Tuning a minibinder against a peptidase M15C domain-containing protein

The starting design was a 92-residue helical minibinder that sat against a surface made mostly of loops on its target, a peptidase M15C domain-containing protein.

Target sequence: MTTESPKFRLSKRSETMLDGVLPKLAEVVRLAIKLTEVDFGVTAGRRTPEEQHRLYGQGRTESECRVKGVNSEYAQPNKAKVTWTLDSKHVSGRAVDLVPYVGKELKWDNDGKLGLWPKIAEAMKSASDELKVSIIWGGDWKVTLDRPHFELVEVVKPDRYLVQ

Starting binder sequence: SKLDKMFENLENGDSSSADELFGLDSEAKEIFEDMAEDLKENPSPKVKRAFRKAKREYMKEVKASGSFDYDSPKDVAQANKGFGKLFLKALQ

The two are predicted to dock like this:
């Protein structure tokens, strides 16, 4: 390797967000920050089951919550639904959200026209290849893309709750 | 096609094909099952309109992509997750 130091380092907040992310995915992120042309922060890592259960209750009745094993006190039937699943890859530590940093601020590049997201994805894919950890980038999705999102490619056991 | 089957079953509130459509992808199966159950249990005109709006928007993106494989379990699982987001948006 060259004698050059990495241009960027993960912030303390980003390192905290990686706590609970599966080690293989966290390693990809930690290598990617060293390779990237565009600085980034980790804005989401592992979501707790409790947090996901609270999200699940939005737009649902107490009965619907009980059927799924969600505390019926989380039911908010008059709010909009925000999720179709308790088995989010953020809950099992299999996903992270990365957002560009420009200067000292997060830059969401909402329509993608600044070209920031592909540079982060290039670093993540390079790290993925080097570490032999297969990932999917939400920006590569053929439809309804999710530019911040990265997730592990894994074979999931039939009992979806054991993956947590 | 598997994509057509996915949408027909969702619209009818039928989740019985989840294993066939999505194999071992438990997240995709749960999303499919939960949407199907919601459409079965909450068949209001508002919900049906939201479903059809989301399907139209989704199919425009599929046609524009040029590379989507209507019979690929991987593509269909991804489609189910992406459609789910559009459906949630349309329900608001």
């Amino acid at each position: 390797m060259t004698t050059e130091s990495p241009k960027f380092r993960l912030s303390k907040r980003s390192e905290t967000m990686l706590d609970g992310v599966l080690p293989k995915l966290a390693e990809v992120v930690r290598l990617a920050i060293k390779l990237t042309e565009v600085d980034f922060g980790v804005t989401a890592g592992r979501r707790t089951p409790e947090e996901q259960h609270r999200l699940y209750g939005q737009g649902r009745t107490e009965s619907e919550c009980r059927v799924k094993g969600v505390n019926s006190e989380y039911a908010q039937p008059n709010k909009a639904k925000v999720t179709w699943t308790l088995d989010s890859k953020h809950v099992s530590g299999r996903a992270v959200d990365l957002v560009p940093y420009v200067g000292k601020e997060l830059k969401w590049d909402n329509d993608g026209k600044l070209g920031l997201w592909p540079k982060i994805a290039e670093a993540m894919k390079s790290a993925s290849d080097e570490l032999k950890v297969s990932i999917i980038w939400g920006g590569d999705w053929k439809v309804t893309l999710d530019r911040p999102h990265f997730e592990l490619v894994e074979v999931v056991k039939p009992d979806r709750y054991l993956v947590q | 096609s598997k994509l057509d089957k996915m949408f027909e079953n969702l619209e009818n509130g039928d989740s019985s094909s989840a294993d066939e459509l999505f194999g071992l992808d438990s997240e995709a199966k749960e999303i499919f099952e939960d949407m199907a159950e919601d459409l079965k249990e909450n068949p209001s005109p508002k919900v049906k309109r939201a479903f059809r709006k989301a399907k139209r928007e989704y199919m425009k993106e599929v046609k524009a992509s040029g590379s989507f494989d209507y019979d690929s379990p991987k593509d269909v699982a991804q489609a189910n997750k992406g459609f789910g987001k559009l459906f949630l948006k349309a329900l608001q």

All the structures and effects described here came from computational predictions of the interface, and none was measured.

The binder's third and fifth helices surrounded target W84 with I31, M35, F87, L88 and L91. Beside this hydrophobic cluster, binder D34 paired with target R60 and K68. Helix 4, the loop after it and part of helix 5 covered a second patch, target W141 to T144. Each trial mutated the best design so far, called the parent sequence.

Trial 1 made L86N + L88W in helix 5. Binder L86 only grazed target T144, while L88 rested against target K81 through W84. The variant was dropped, as it was predicted to bind far worse. It could not be placed reliably on the target, leaving no new contacts to read. Tryptophan may have been too bulky, but the two mutations were not separated.

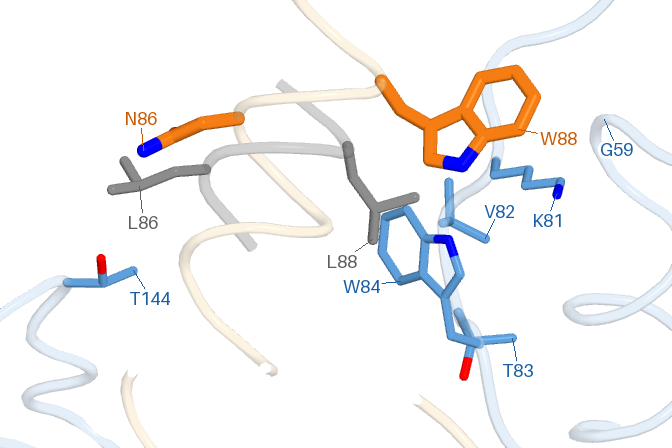
L86N + L88W near target K81 to W84 and T144, with old side chains in gray, new ones in orange and target residues in blue. Each close-up shows one of several predicted models, with close polar atoms joined by dashes; the text counts only contacts that most of the models share.

Trial 2 combined E30L + E61D. In helix 3, E30 hydrogen-bonded to target T85 and the backbone of target L86 and D87. In helix 4, E61 touched target V143 and bonded to the backbone of T144. The pair appeared neutral for predicted binding. L30 leaned on target D87 without those bonds, and D61 hardly reached V143. Removing a negative charge beside D87 may have offset the losses.

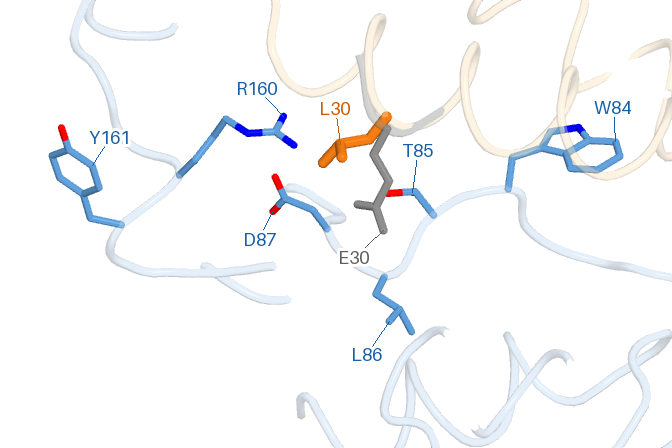
E30L beside target T85, L86 and D87.

Trial 3 tried D38Y in helix 3. The aspartate touched target W84 and formed a salt bridge with target K81, while lying near the like charge of target E64. The mutation made for a better predicted binder and joined the parent sequence. Y38 lay against both K81 and W84. A neutral ring probably suited this spot because it could cover the lysine's hydrocarbon stem and the tryptophan without repelling E64.

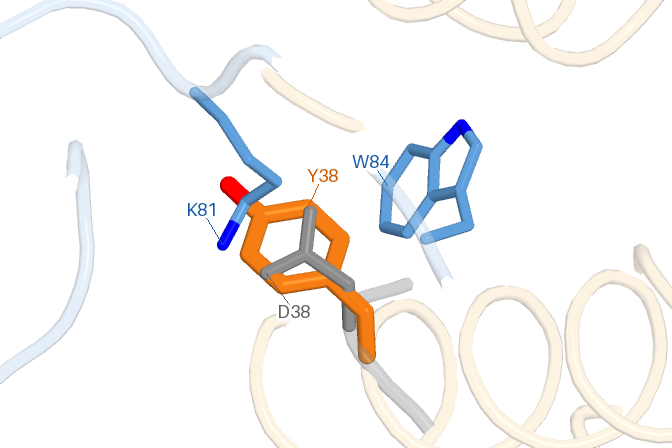
D38Y with target K81 and W84.

Trial 4 introduced E61L, replacing a glutamate that touched target V143 and hydrogen-bonded to T144. Binding was expected to stay about the same, so the parent sequence was retained. Leucine held on to V143 and gave up the hydrogen bonds, suggesting that they were worth little or that a greasier contact made up for them.

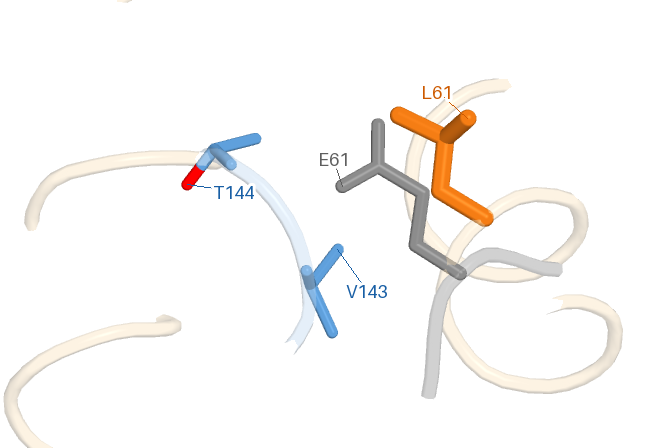
E61L next to target V143 and T144.

Trial 5 tested M35I, at a helix 3 position lying against target W84. The variant brought no real gain or loss in predicted binding and was set aside. Isoleucine still met W84, so one hydrophobic side chain could apparently stand in for another here.

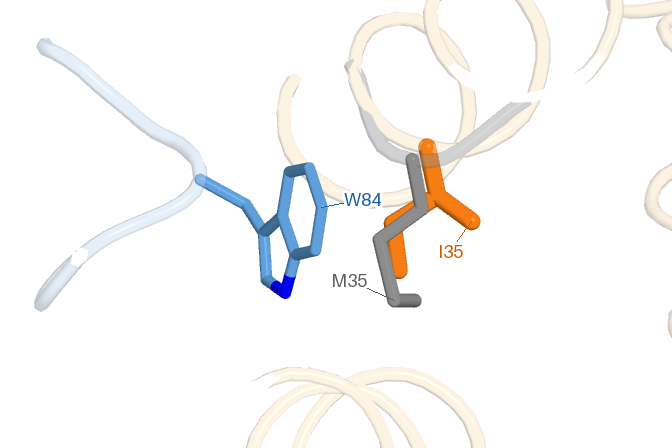
M35I beside target W84.

Trial 6 changed the same methionine beside target W84 with M35E. This appeared to compromise predicted binding and was not kept. Glutamate also reached W84, but putting a charge in a hydrophobic cluster probably carried a cost in shedding water. Binder E61 lost its bonds to target T144 too, though that had happened harmlessly with M35I.

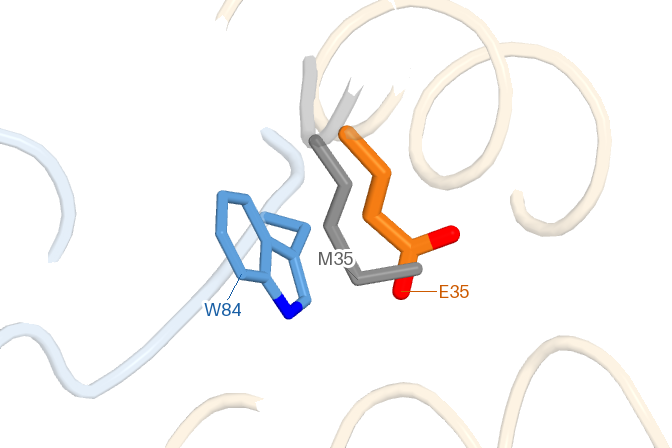
M35E beside target W84.

Trial 7 made L88K, where the leucine nestled against target K81, V82 and W84. The result was a worse predicted binder, and the parent sequence stood. Lysine touched target V82, T83 and W84 and added a hydrogen bond to the V82 backbone, while binder K81 lost a salt bridge to target E151. The new bond probably could not pay for partly burying a charge.

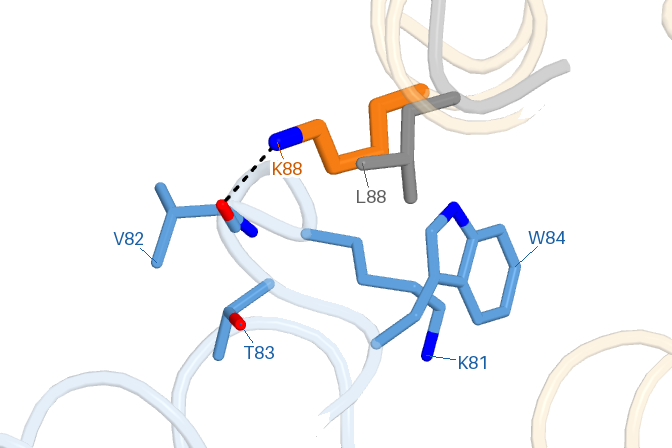
L88K among target K81, V82, T83 and W84.

Trial 8 tried E30H, replacing the glutamate that hydrogen-bonded along target T85 to D87. The prediction left binding essentially untouched, and the mutation was not adopted. Histidine touched target D87 and hydrogen-bonded to it. It seemed an even trade, with the old bonds exchanged for a new one and less charge repulsion.

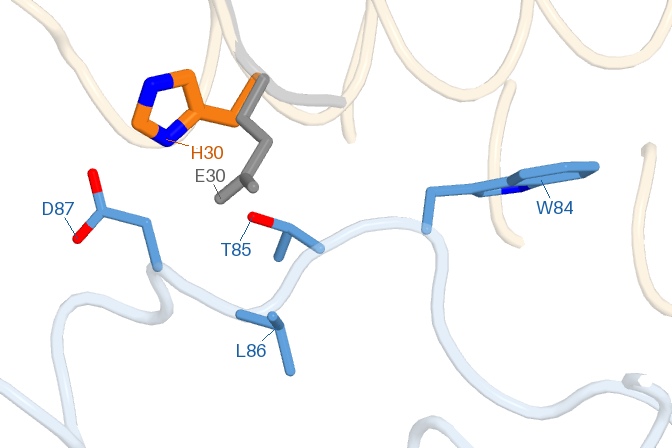
E30H alongside target T85, L86 and D87.

Trial 9 placed F68S in the loop between helices 4 and 5, where the phenylalanine touched target V143. The variant was neither ahead nor behind in predicted binding, so F68 stayed. Serine found no lasting partner, and binder S67 lost its backbone bond to target K142. Either this loop contributed little, or new contacts from helix 5 to target I136 and T144 compensated.

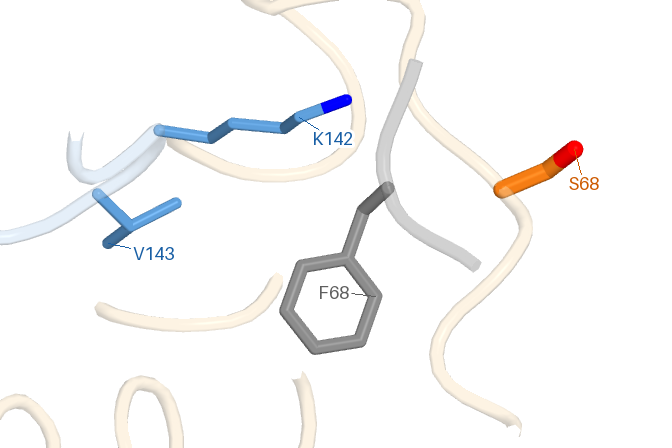
F68S near target K142 and V143.

Trial 10 enlarged two side chains with Y38W + L88Y. Both old residues touched target K81 and W84, and L88 also met target V82. The pair appeared to weaken predicted binding and was discarded. Those contacts survived, and hydrogen bonds formed from W38 to target E64 and from Y88 to the V82 backbone, so the contacts did not explain the decline. Crowding was possible, but neither mutation could be blamed alone.

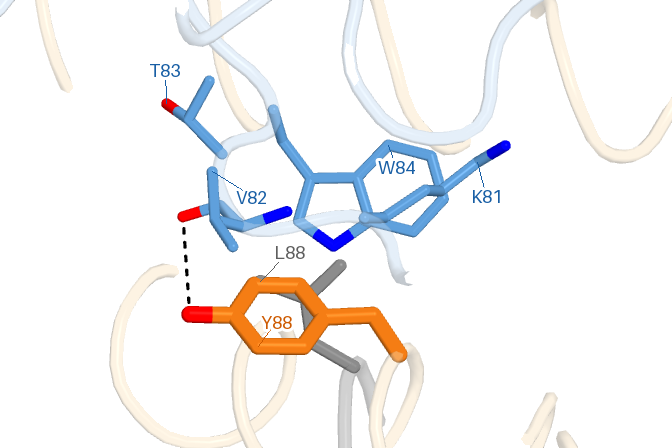
L88Y among target K81, V82, T83 and W84.

Trial 11 paired S26E + E30D in helix 3. S26 hydrogen-bonded to target D87, and E30 to target T85 and the backbone just after it. This made for an essentially unchanged binder in the prediction and was not carried forward. E26 had no stable contact, while the shorter D30 still bonded to target T85 and the target's L86 backbone. The serine's bond therefore looked dispensable.

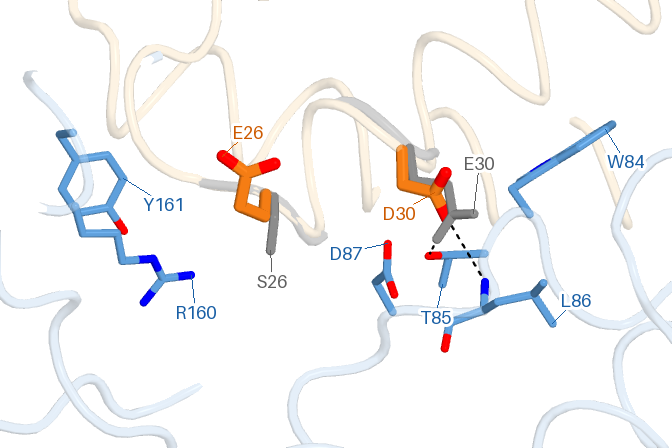
S26E + E30D near target T85, L86 and D87.

Trial 12 made D69E, at a loop residue that only brushed target K142. Binding was expected to be much as before, and the parent sequence remained. The longer glutamate made no consistent contact. Keeping the same charge at the rim of the interface probably gave the target little to distinguish.

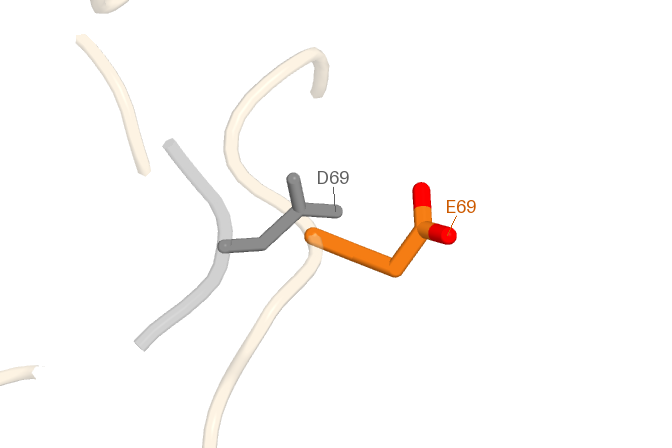
D69E, with no target residue close enough to be drawn.

Trial 13 combined E27Y + E30D in helix 3. E27 lay along target D87, S88 and K89, forming a salt bridge with K89 but sitting near the negative target E151. E30 still bonded along target T85 to D87. The variant was a keeper, predicted to bind better, and both mutations entered the parent sequence.

Y27 still covered target D87 to K89, reached on to V155 and K157, and hydrogen-bonded to target S92. D30 exchanged the glutamate's hydrogen bonds for a salt bridge with target K157. The ring plausibly filled more of the surface while removing repulsion from E151. E30D had been part of a neutral pair in trial 11, but neither mutation was tested alone, so the credit belonged to the combination.

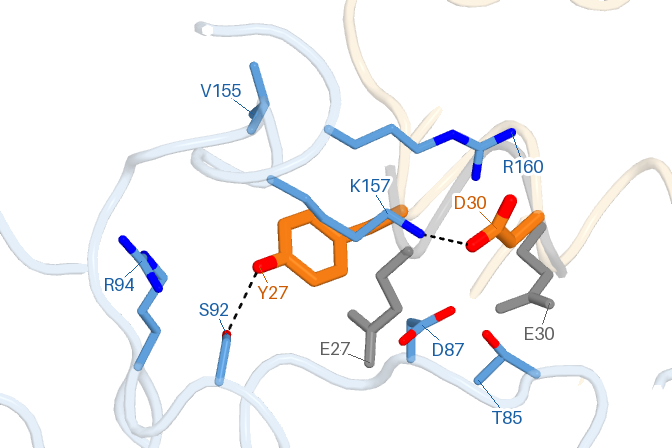
E27Y + E30D with target D87, S92, V155 and K157.

Trial 14 tested L24S in the loop before helix 3, where leucine made only glancing contact with target V155 and V156. It appeared to compromise modelled binding and was dropped. Serine had no steady hold on the target. Binder Y27 lost its bond to target S92, and binder E37 and K81 lost salt bridges to target K68 and E151, respectively. The leucine may have helped seat the binder despite touching so little.

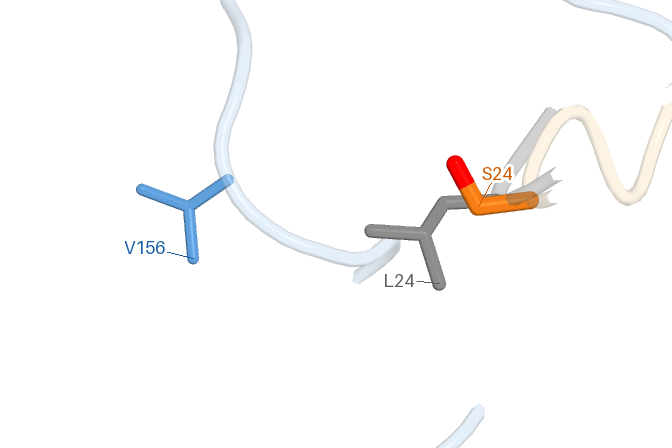
L24S near target V156.

Trial 15 introduced D34L in helix 3. The aspartate formed salt bridges with target R60 and K68, hydrogen-bonded to Y56 and touched W84. The mutation made for a far worse predicted binder and was rejected. Leucine rested against target W84 and T85 but lost all those polar interactions. Most likely, hydrophobic contact could not replace a carboxylate so well matched to two positive residues and a hydroxyl.

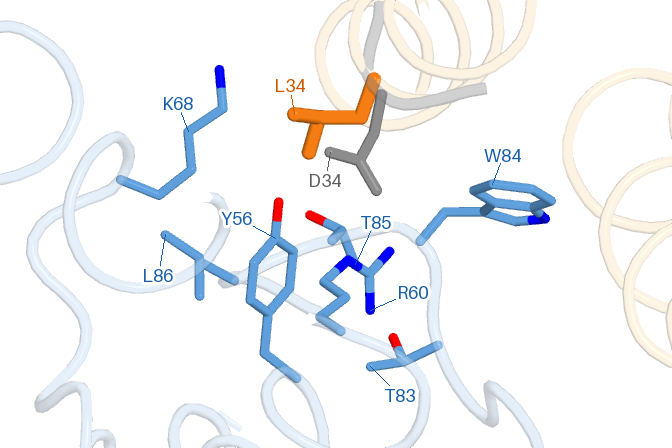
D34L with target Y56, R60, K68, W84 and T85.

Trial 16 tried L88F, at the leucine touching target K81, V82 and W84. Binding was expected to be severely compromised, so L88 stayed. No trustworthy arrangement of the complex emerged. Since the variants carrying tryptophan or tyrosine here had also lost ground, the site seemed to need leucine's size and shape as well as its hydrophobicity.

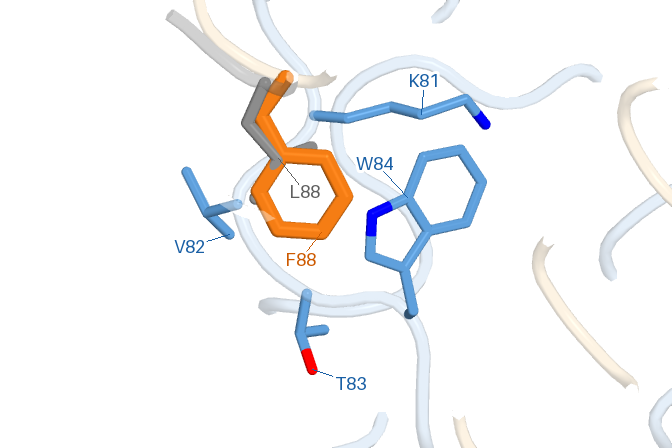
L88F among target K81, V82, T83 and W84.

Trial 17 made Y27N + L88K. Y27 spanned target D87 to K89, V155 and K157 and bonded to S92, while L88 sat against target K81, V82 and W84. The variant was predicted to bind worse and was dropped. N27 bonded to target D87 and touched K89 but lost the ring's wider reach, and K88 again bonded to the target's V82 backbone. L88K had already hurt by itself, so the cost of Y27N remained uncertain.

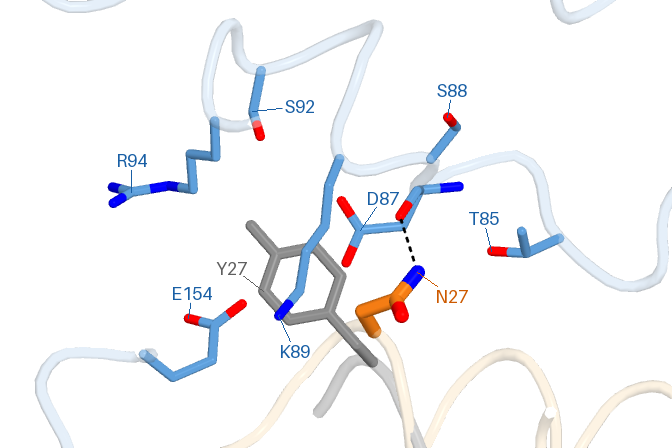
Y27N near target D87, S88, K89 and S92.

Trial 18 tested Y58L in helix 4, where the tyrosine leaned on target V143. It appeared to boost predicted binding and was kept. Leucine touched the same valine, so the contacts alone did not explain the gain. A compact aliphatic side chain may simply have fitted this small hydrophobic spot more comfortably.

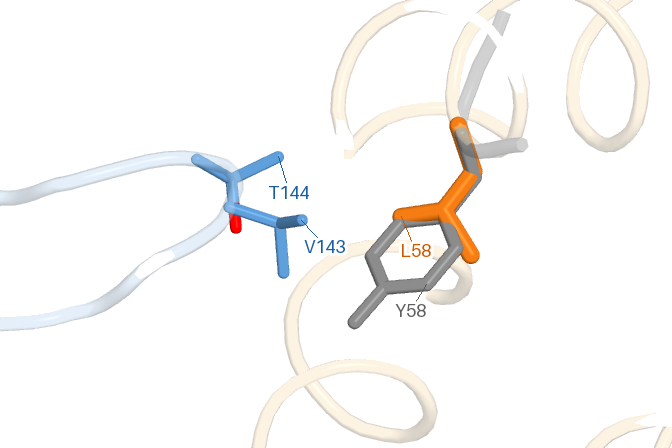
Y58L next to target V143 and T144.

The best design overall carried E27Y + E30D + D38Y + Y58L. It was predicted to bind far better than the starting design, and its interface was modelled with confidence.

Final binder sequence: SKLDKMFENLENGDSSSADELFGLDSYAKDIFEDMAEYLKENPSPKVKRAFRKAKRELMKEVKASGSFDYDSPKDVAQANKGFGKLFLKALQ

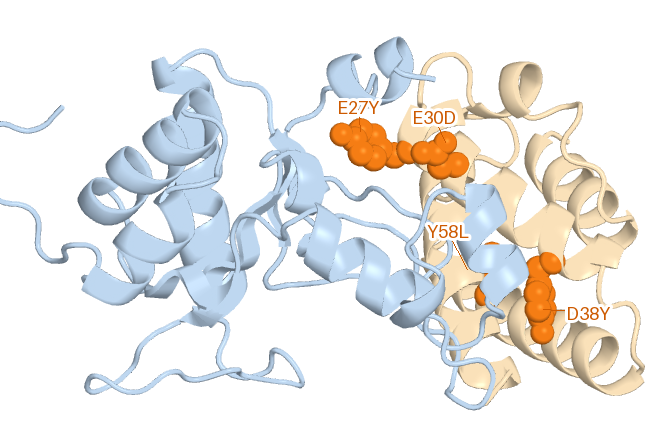
The whole final complex, with the target in pale blue, the binder in pale orange and the side chains changed by E27Y + E30D + D38Y + Y58L as orange spheres.

Taken together, the predictions favored a binder that enclosed target W84 in uncharged, largely hydrophobic side chains: I31, M35, Y38, F87, L88 and L91. Binder position 35 accepted methionine or isoleucine, position 38 preferred tyrosine to aspartate, and position 88 did best with leucine. Next to that cluster, they strongly favored keeping aspartate at binder position 34, facing target Y56, R60 and K68.

Farther out, they favored binder Y27 together with D30, reaching toward target S92, V155 and K157, along with leucine at binder position 58 against target V143 and the original leucine at binder position 24. Binder positions 26, 30, 61, 68 and 69 tolerated the substitutions tried. The changes to avoid were glutamate at 35, lysine or an aromatic ring at 88, serine at 24 and loss of the carboxylate at 34. Around target W84, a close fit without buried charge seemed to count for more than an extra hydrogen bond.